The binder in this study was modelled against a patch of strands and neighbouring loops on the phage head closure protein from Clostridiaceae, a surface where hydrophobic side chains sit among charged ones. All structures and effects on binding were computed, and none was measured.

Target sequence: MGIRLDKIIKIQKHSVEQNENNFETEKWIDFKKFFASINNLYGREFWEAKSQHSEKTINFTIRYSKSLYDELKNKEGTKKYRIAWDNRTFDISFVDNIKYENKWINIKAIER

Starting design, an 80-residue helical minibinder: SEFIELALESRQEVLQELKELPADGPDARKQAENLRKIFKNYVKAVDWDKDEELKEKKNKLEEEFKSVYDKKLDEIEALQ

Here is the predicted structure of the unmutated complex.
Amino acid sequence: MGIRLDKIIKIQKHSVEQNENNFETEKWIDFKKFFASINNLYGREFWEAKSQHSEKTINFTIRYSKSLYDELKNKEGTKKYRIAWDNRTFDISFVDNIKYENKWINIKAIER
Amino acid sequence: SEFIELALESRQEVLQELKELPADGPDARKQAENLRKIFKNYVKAVDWDKDEELKEKKNKLEEEFKSVYDKKLDEIEALQ
């Protein structure tokens, strides 16, 4: 199957602010929008994920963005960002710059 | 709408990538052809014809893309 960029997703960034009473509040602010291809796991990848209880992982494929990839490529980056789509939110587990070609990014994420 | 605006922005980015594509780089023709396919895909999920202003913006961008694309291919052939 070819890549169909037929959905719009939001990448959101985690932010911590103090409210007027000096308590920390957490919120997610919009970072950037992308057209994406959205696919669930199947075949061998599904069964490998099931052995680790992560079979509900969703693949989000987007065009490469240097600014996003630079934010996501380190270990803490995937904790600072999440995906919002269709009023659902997804925690990012893995980011792949396909073949290191800076053309396509595949993001694996699990709904919260 | 938000969908149409993102599609226009995404197509503009692909056009810019095509302009910056080195004609003397590896697989330059294949890379140009791939950018053209991506450019086309951003239009498939949108009914551009419902709004004459948006239809005109789409047509102008497509005309520019074709012009840049044809020129890029000429540059690639001239270097062979």
């Amino acid at each position: 199957m070819g890549i169909r960029l037929d959905k719009i997703i939001k990448i959101q960034k985690h932010s911590v602010e103090q409210n007027e009473n000096n308590f920390e509040t957490e919120k997610w602010i919009d970072f950037k929008k992308f057209f994406a291809s959205i696919n669930n796991l199947y075949g061998r990848e599904f069964w490998e994920a099931k052995s680790q209880h992560s079979e509900k992982t969703i693949n989000f494929t987007i065009r490469y963005s240097k600014s996003l990839y630079d934010e996501l490529k380190n270990k803490e980056g995937t904790k600072k960002y999440r995906i919002a789509w269709d009023n659902r939110t997804f925690d990012i587990s893995f980011v792949d710059n396909i073949k290191y070609e800076n053309k396509w990014i595949n993001i694996k994420a699990i709904e919260r | 709408s938000e969908f149409i605006e993102l599609a226009l922005e995404s197509r503009q980015e692909v056009l810019q990538e095509l302009k910056e594509l080195p004609a003397d780089g590896p697989d330059a023709r294949k890379q140009a052809e791939n950018l053209r396919k991506i450019f086309k895909n951003y239009v498939k999920a949108v009914d551009w014809d419902k709004d004459e202003e948006l239809k005109e913006k789409k047509n102008k961008l497509e005309e520019e893309f074709k012009s840049v694309y044809d020129k890029k291919l000429d540059e690639i052939e001239a270097l062979q």

The target's strands contributed Asp6, Ile8, Lys32, Lys33, Phe34, Phe35, Arg63 and Trp104, and its loops added Ile3, Leu5, Glu101, Asn102 and Lys103. Each step changed the baseline, meaning the best binder design so far, and was compared with it.

## Step 1: Leu54Tyr

Leu54Tyr made no real difference to predicted binding. It put a larger, aromatic side chain on helix 3, but neither version could be placed reliably on the target, so there were no contacts to interpret. The starting design remained the baseline.

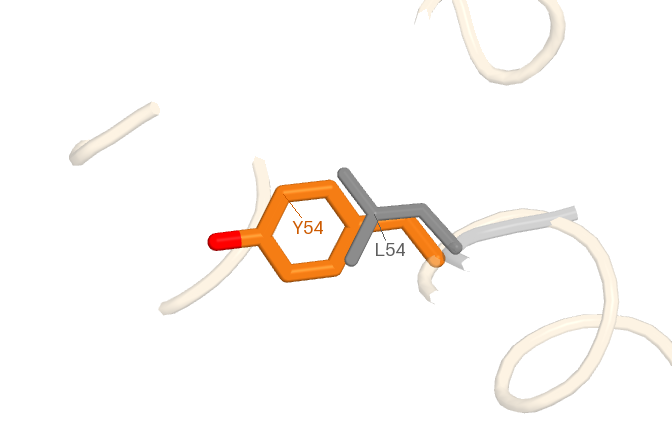
Leu54Tyr, with the old binder laid onto the new pose, the old side chain gray and the new one orange; target residues, blue elsewhere, are too distant to appear. Only one of the repeated predictions is pictured each time, with dashes for its possible hydrogen bonds; some don't hold up in repeat predictions, and the text doesn't count them.

## Step 2: Four changes on helix 1

Phe3Leu, Leu6Ala, Ser10Ile and Glu17Met gave what was predicted to be a poorer binder than the baseline. Two hydrophobic side chains shrank and two polar ones became hydrophobic. With the binding position still uncertain, the loss could not be traced to any contact, and the set was dropped.

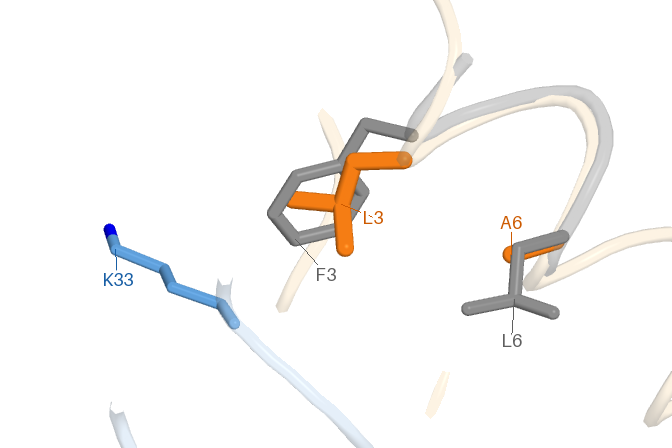
Leu6Ala and Phe3Leu near target Lys33, with the old binder laid onto the new pose.

## Step 3: Larger side chains on two helices

For Leu6Tyr, Ala7Lys, Ile38Tyr and Asn41Trp, the computed verdict was that binding worsened. Adding three aromatic rings and a lysine across helices 1 and 2 produced no dependable pose, leaving the cause unknown. None was kept.

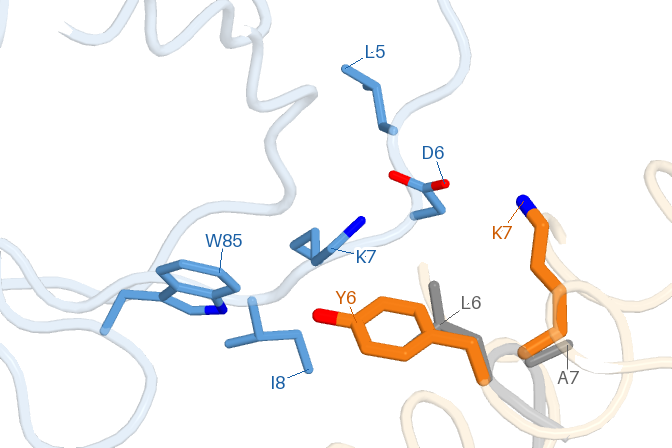
Leu6Tyr and Ala7Lys near target Leu5, Asp6, Lys7, Ile8 and Trp85, with the old binder laid onto the new pose.

## Step 4: Phe3Arg and Asn41Val

With Phe3Arg and Asn41Val, the binder was predicted to grip the target far better, and it took up a well-defined position. On helix 1, Arg3 hydrogen-bonded to the backbone of target Asp6 and lay against that residue, Ile8 and Phe35. On helix 2, Val41 nestled against target Leu5 and Trp104.

Arginine offers both a hydrocarbon stem for packing and a polar tip, while valine plausibly suited its hydrophobic neighbours better than an amide did. Neither change was tested alone, and both entered the baseline.

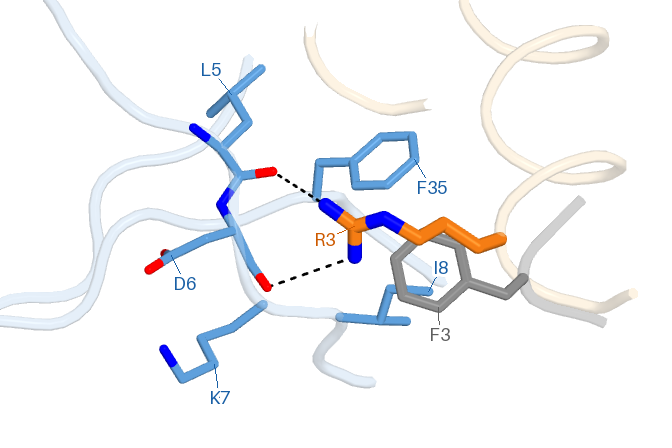
Phe3Arg with target Leu5, Asp6, Lys7, Ile8 and Phe35.

## Step 5: Lys37Asp

The prediction placed Lys37Asp above the baseline. The old lysine on helix 2 had only grazed target Lys103, whereas aspartate rested against it and formed a salt bridge. Binder Val14 and Tyr42 also gained contact with target Arg63. Replacing a like charge with an opposite one probably explained the gain, and Asp37 was carried forward.

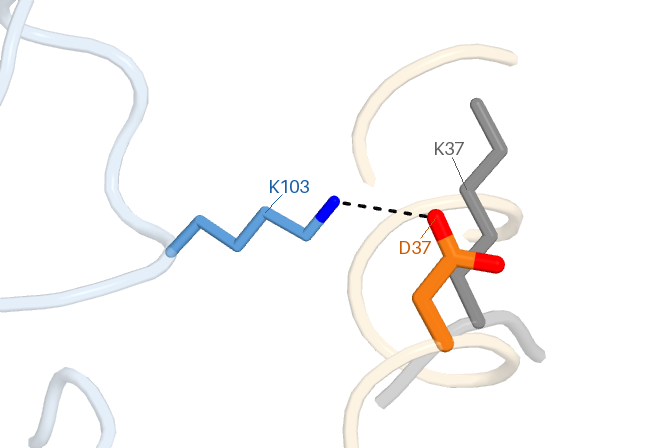
Lys37Asp beside target Lys103.

## Step 6: Charges along helix 1

Judged against the baseline, the variant with Glu2Met, Arg3Asp, Glu13Leu and Glu17Gly had a far looser predicted hold. Binder Glu2 had formed a salt bridge with target Lys33, Glu13 with target Lys32 and Arg63, and Glu17 with that same arginine. Binder Arg3 had bonded to the target backbone.

With all four replaced, no reliable pose remained. This suggested that the charged residues collectively helped position helix 1, and the baseline kept them.

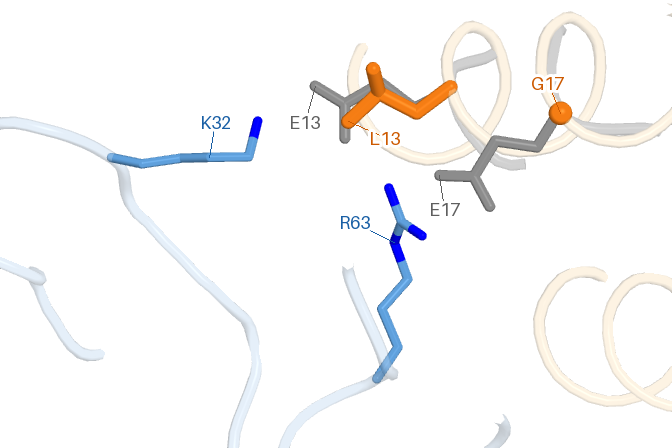
Glu13Leu and Glu17Gly near target Lys32 and Arg63, with the variant laid onto the earlier design's pose.

## Step 7: Glu9Ala and Asn34Arg

Glu9Ala and Asn34Arg made the design bind worse in the model. On helix 1, Ala9 gave up only a glancing contact with target Lys32. On helix 2, Arg34 preserved asparagine's hydrogen bond to the backbone of target Glu101 and its contact with Lys103, while adding packing against Glu101.

These contacts did not explain the decline, although making the binder more positive beside target lysines may have contributed. Both changes were discarded.

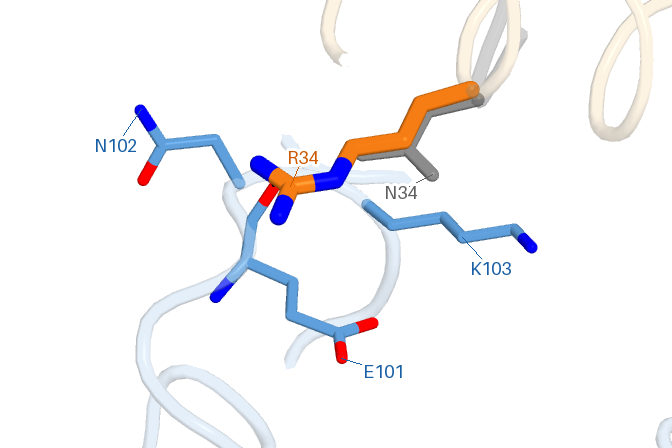
Asn34Arg with target Glu101, Asn102 and Lys103.

## Step 8: Positions 2, 6, 13 and 42

Glu2Ile, Leu6Ala, Glu13Asp and Tyr42Trp yielded a binder expected to be far poorer than the baseline. Binder Leu6 had spanned target Ile8, Lys33, Phe34 and Phe35, but alanine reached only Phe35. Ile2 lost the salt bridge to target Lys33, and Asp13 merely brushed target Lys32 and Arg63, perhaps because aspartate is one carbon shorter than glutamate. Trp42 still met target Leu5 and Phe35 but left Arg63.

Any of these losses could have mattered, and the set was rejected.

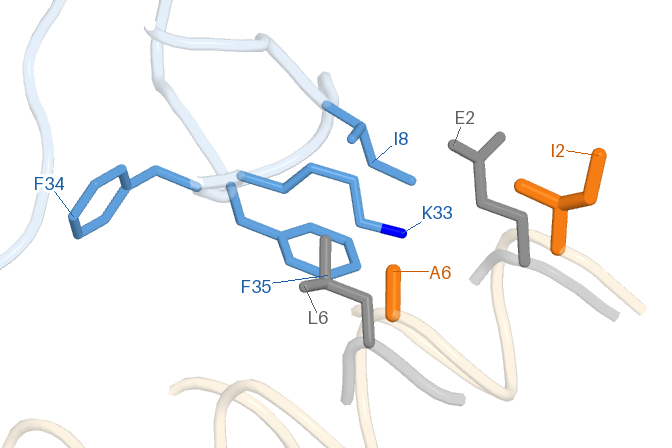
Leu6Ala and Glu2Ile with target Ile8, Lys33, Phe34 and Phe35.

## Step 9: Positions 6, 13, 30 and 45

The verdict on Leu6Phe, Glu13Lys, Lys30Asn and Ala45Ser was that predicted binding worsened sharply. In the binder, Phe6 retained leucine's partners, Ser45 still touched target Phe35, and position 30 stayed out of contact. Lys13, however, lost the salt bridges to target Lys32 and Arg63, and packing elsewhere against target Ile8 and Arg63 fell away.

Repulsion between positive charges was a plausible cause, though it was not isolated. The baseline stood.

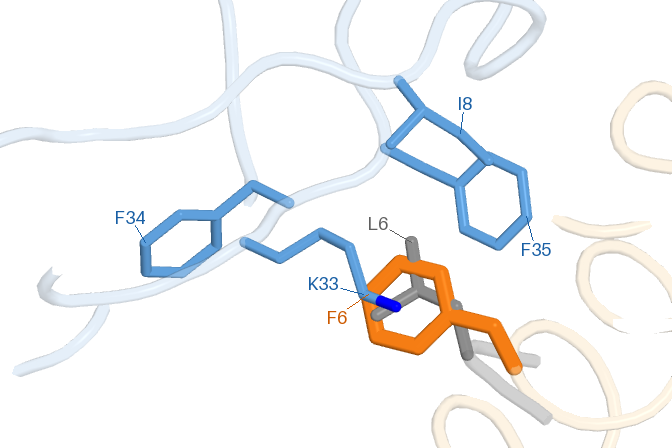
Leu6Phe with target Ile8, Lys33, Phe34 and Phe35.

## Step 10: Glu13Met and Asn34Phe

With Glu13Met and Asn34Phe, the modelled grip was about the same. Met13 lost glutamate's salt bridges. Phe34 exchanged the backbone hydrogen bond for packing against target Met1, Arg63 and Trp104, while staying against Lys103. Binder Asp37, Ile38 and Val41 also reached target Met1, although some packing against target Ile8, Arg63 and Lys103 disappeared elsewhere.

New hydrophobic contact may have offset the polar losses, so Glu13 was apparently dispensable in this setting. Neither change was adopted.

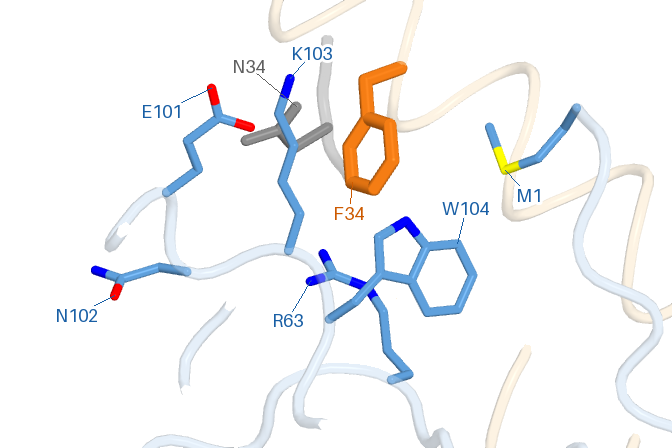
Asn34Phe among target Met1, Arg63, Glu101, Asn102, Lys103 and Trp104.

## Step 11: Positions 6, 10, 42 and 45

Computation placed the combination of Leu6Met, Ser10Ala, Tyr42Phe and Ala45Phe far below the baseline. Binder Met6 kept leucine's partners, and Ala10 lost a faint contact with target Phe35. Target Leu5 now met binder Phe45 instead of position 42, while binder Glu2 and Arg3 stopped packing against target Ile8.

A bulky ring replacing alanine may have disturbed the fit around target Phe35, but the contacts only partly explained so large a drop. The set was dropped.

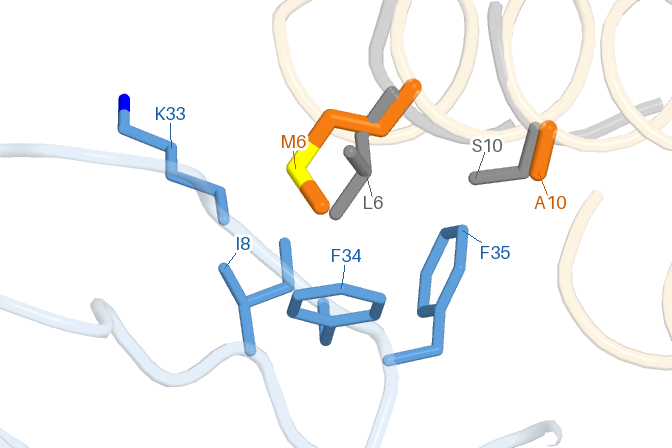
Leu6Met and Ser10Ala with target Ile8, Lys33, Phe34 and Phe35.

## Step 12: Asn34Tyr

Compared with the baseline, the Asn34Tyr variant had a looser predicted hold. Tyrosine stayed against target Lys103 and hydrogen-bonded to its backbone instead of that of Glu101. Binder Glu13 lost its salt bridge to target Arg63, Val14 left that arginine, and Asp37 no longer packed against target Lys103.

Unlike phenylalanine in step 10, this ring found no new packing partners, which may have left those losses uncompensated. Asn34 stayed.

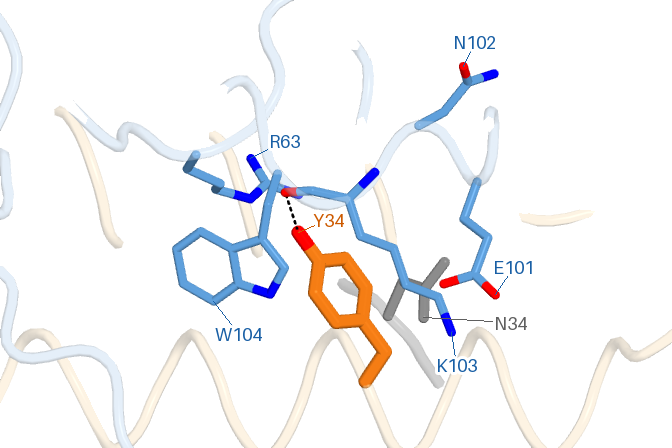
Asn34Tyr with target Arg63, Glu101, Asn102, Lys103 and Trp104.

## Step 13: Positions 6, 17, 30 and 42

Leu6Ile, Glu17Asp, Lys30Arg and Tyr42Lys made predicted binding far worse, and the binder shifted on the target. Lys42 lost tyrosine's contacts with target Leu5, Phe35 and Arg63, as might be expected of a positive charge facing hydrophobic and basic groups. Ile6 missed target Phe34, and Asp17 touched target Lys66 instead of pairing with Arg63.

New contacts, including a hydrogen bond from Arg30 to the backbone of target Glu101, evidently did not compensate. Nothing was carried forward.

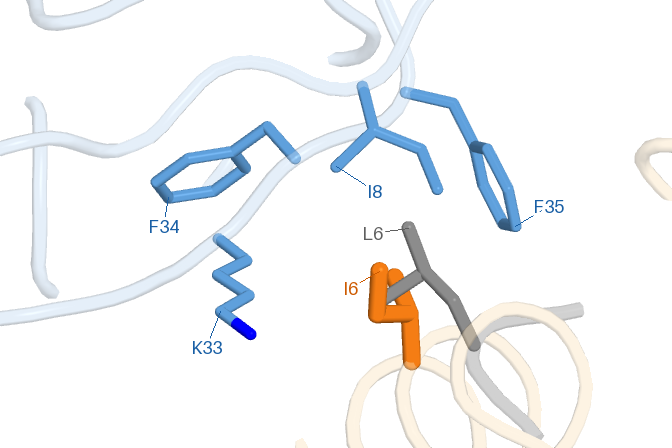
Leu6Ile with target Ile8, Lys33, Phe34 and Phe35.

## Step 14: Changes on all three helices

Val14Leu, Ile38Val, Glu52Pro and Leu54Tyr gave what was expected to be a better binder than the baseline. Leu14 stayed against target Arg63, while the smaller Val38 left that arginine but retained target Lys103 and Trp104. Pro52 and Tyr54, on helix 3, made no lasting target contact. Binder Val46 gained target Phe35, although some packing against target Ile8, Phe34 and Arg63 was lost.

A subtle refitting at positions 14 and 38 was plausible, but the contacts offered no clear explanation. All four changes joined the baseline.

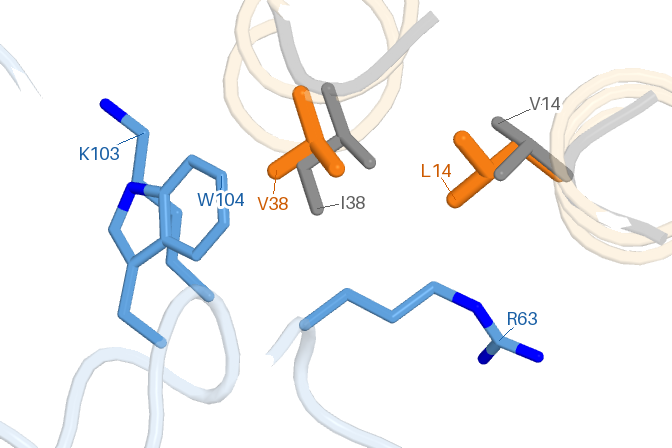
Ile38Val and Val14Leu with target Arg63, Lys103 and Trp104.

## Step 15: Tyr42Ile

For Tyr42Ile, the computed verdict was that binding held steady. Isoleucine kept target Phe35 but lost Leu5, and binder Val46 also slipped out of contact. In exchange, binder Glu2, Leu6 and Val38 picked up target Ile8, Phe34 and Arg63, respectively. A hydrophobic side chain without a ring thus seemed adequate here, but the baseline retained tyrosine.

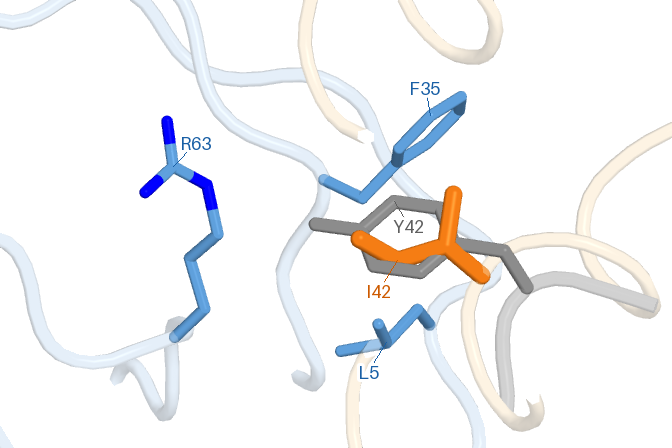
Tyr42Ile with target Leu5, Phe35 and Arg63.

## Step 16: Positions 3, 14, 42 and 46

With Arg3Met, Leu14Met, Tyr42Arg and Val46Lys, the binder was predicted to grip far worse. Met3 only skimmed target Ile8 and Phe35, while Met14 still met target Arg63. Binder Arg42 and the loop residue Lys46 had no stable partners, and Ala45 came away from target Phe35.

Charges at positions 42 and 46 probably suited this hydrophobic patch poorly. New hydrogen bonds to target Arg63 and Asn102 did not rescue the variant, which was set aside.

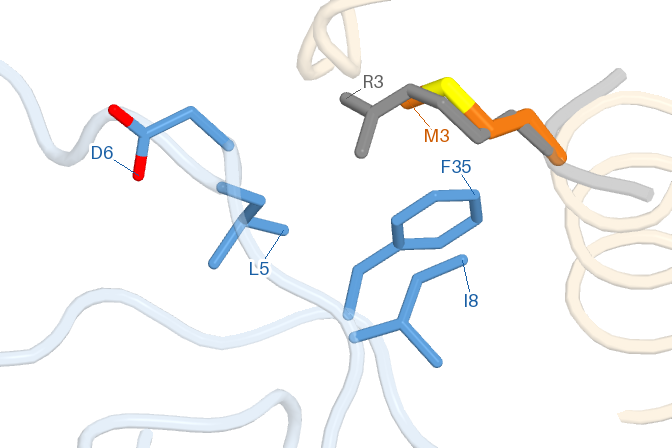
Arg3Met with target Leu5, Asp6, Ile8 and Phe35.

## Step 17: Asp51Ser and Ser67Ala

The prediction put Asp51Ser with Ser67Ala level with the baseline. Position 51 lay in a binder loop and position 67 on helix 3. Neither engaged the target before or after, which fitted the outcome, and neither change was kept.

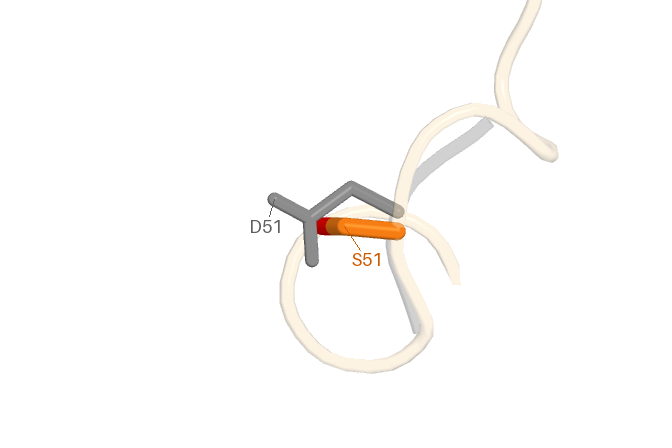
Asp51Ser, with no target residue near enough to be drawn.

## The resulting design

The best design came from step 14 and was predicted to bind far better than the start, with a confidently modelled interface. It carried Phe3Arg, Val14Leu, Lys37Asp, Ile38Val, Asn41Val, Glu52Pro and Leu54Tyr.

Final sequence: SERIELALESRQELLQELKELPADGPDARKQAENLRDVFKVYVKAVDWDKDPEYKEKKNKLEEEFKSVYDKKLDEIEALQ

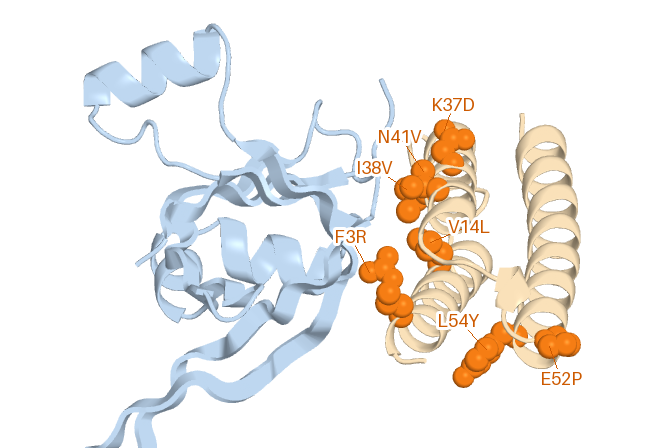
The whole final complex, with the target pale blue, the binder pale orange and the side chains that differ from the start as orange spheres.

The predictions favored a binder that covered the target's hydrophobic patch with helices 1 and 2. Binder Leu6 and the long Arg3 lay over target Ile8 and Phe35, with small alanines at 7 and 45 and the loop residue Val46 also meeting Phe35. Compact valines at 38 and 41 met target Trp104, and position 42 accepted either tyrosine or isoleucine.

Around that patch, they favored acids facing the target's positive charges: binder Glu2 at target Lys33, Glu13 at Lys32 and Arg63, Glu17 at Arg63, and Asp37 at Lys103, the only gain traced to a single change. Binder Leu14 supplied packing against target Arg63, and Asn34 a hydrogen bond to the backbone of target Glu101.

The predictions argued against tyrosine at binder position 34 and lysine at 37. Less certainly, because the changes came in groups, they also disfavored positive charge at 13, 42 or 46, alanine at 6, a bulky ring at 45, and removing the acids of helix 1 without supplying new contacts in return.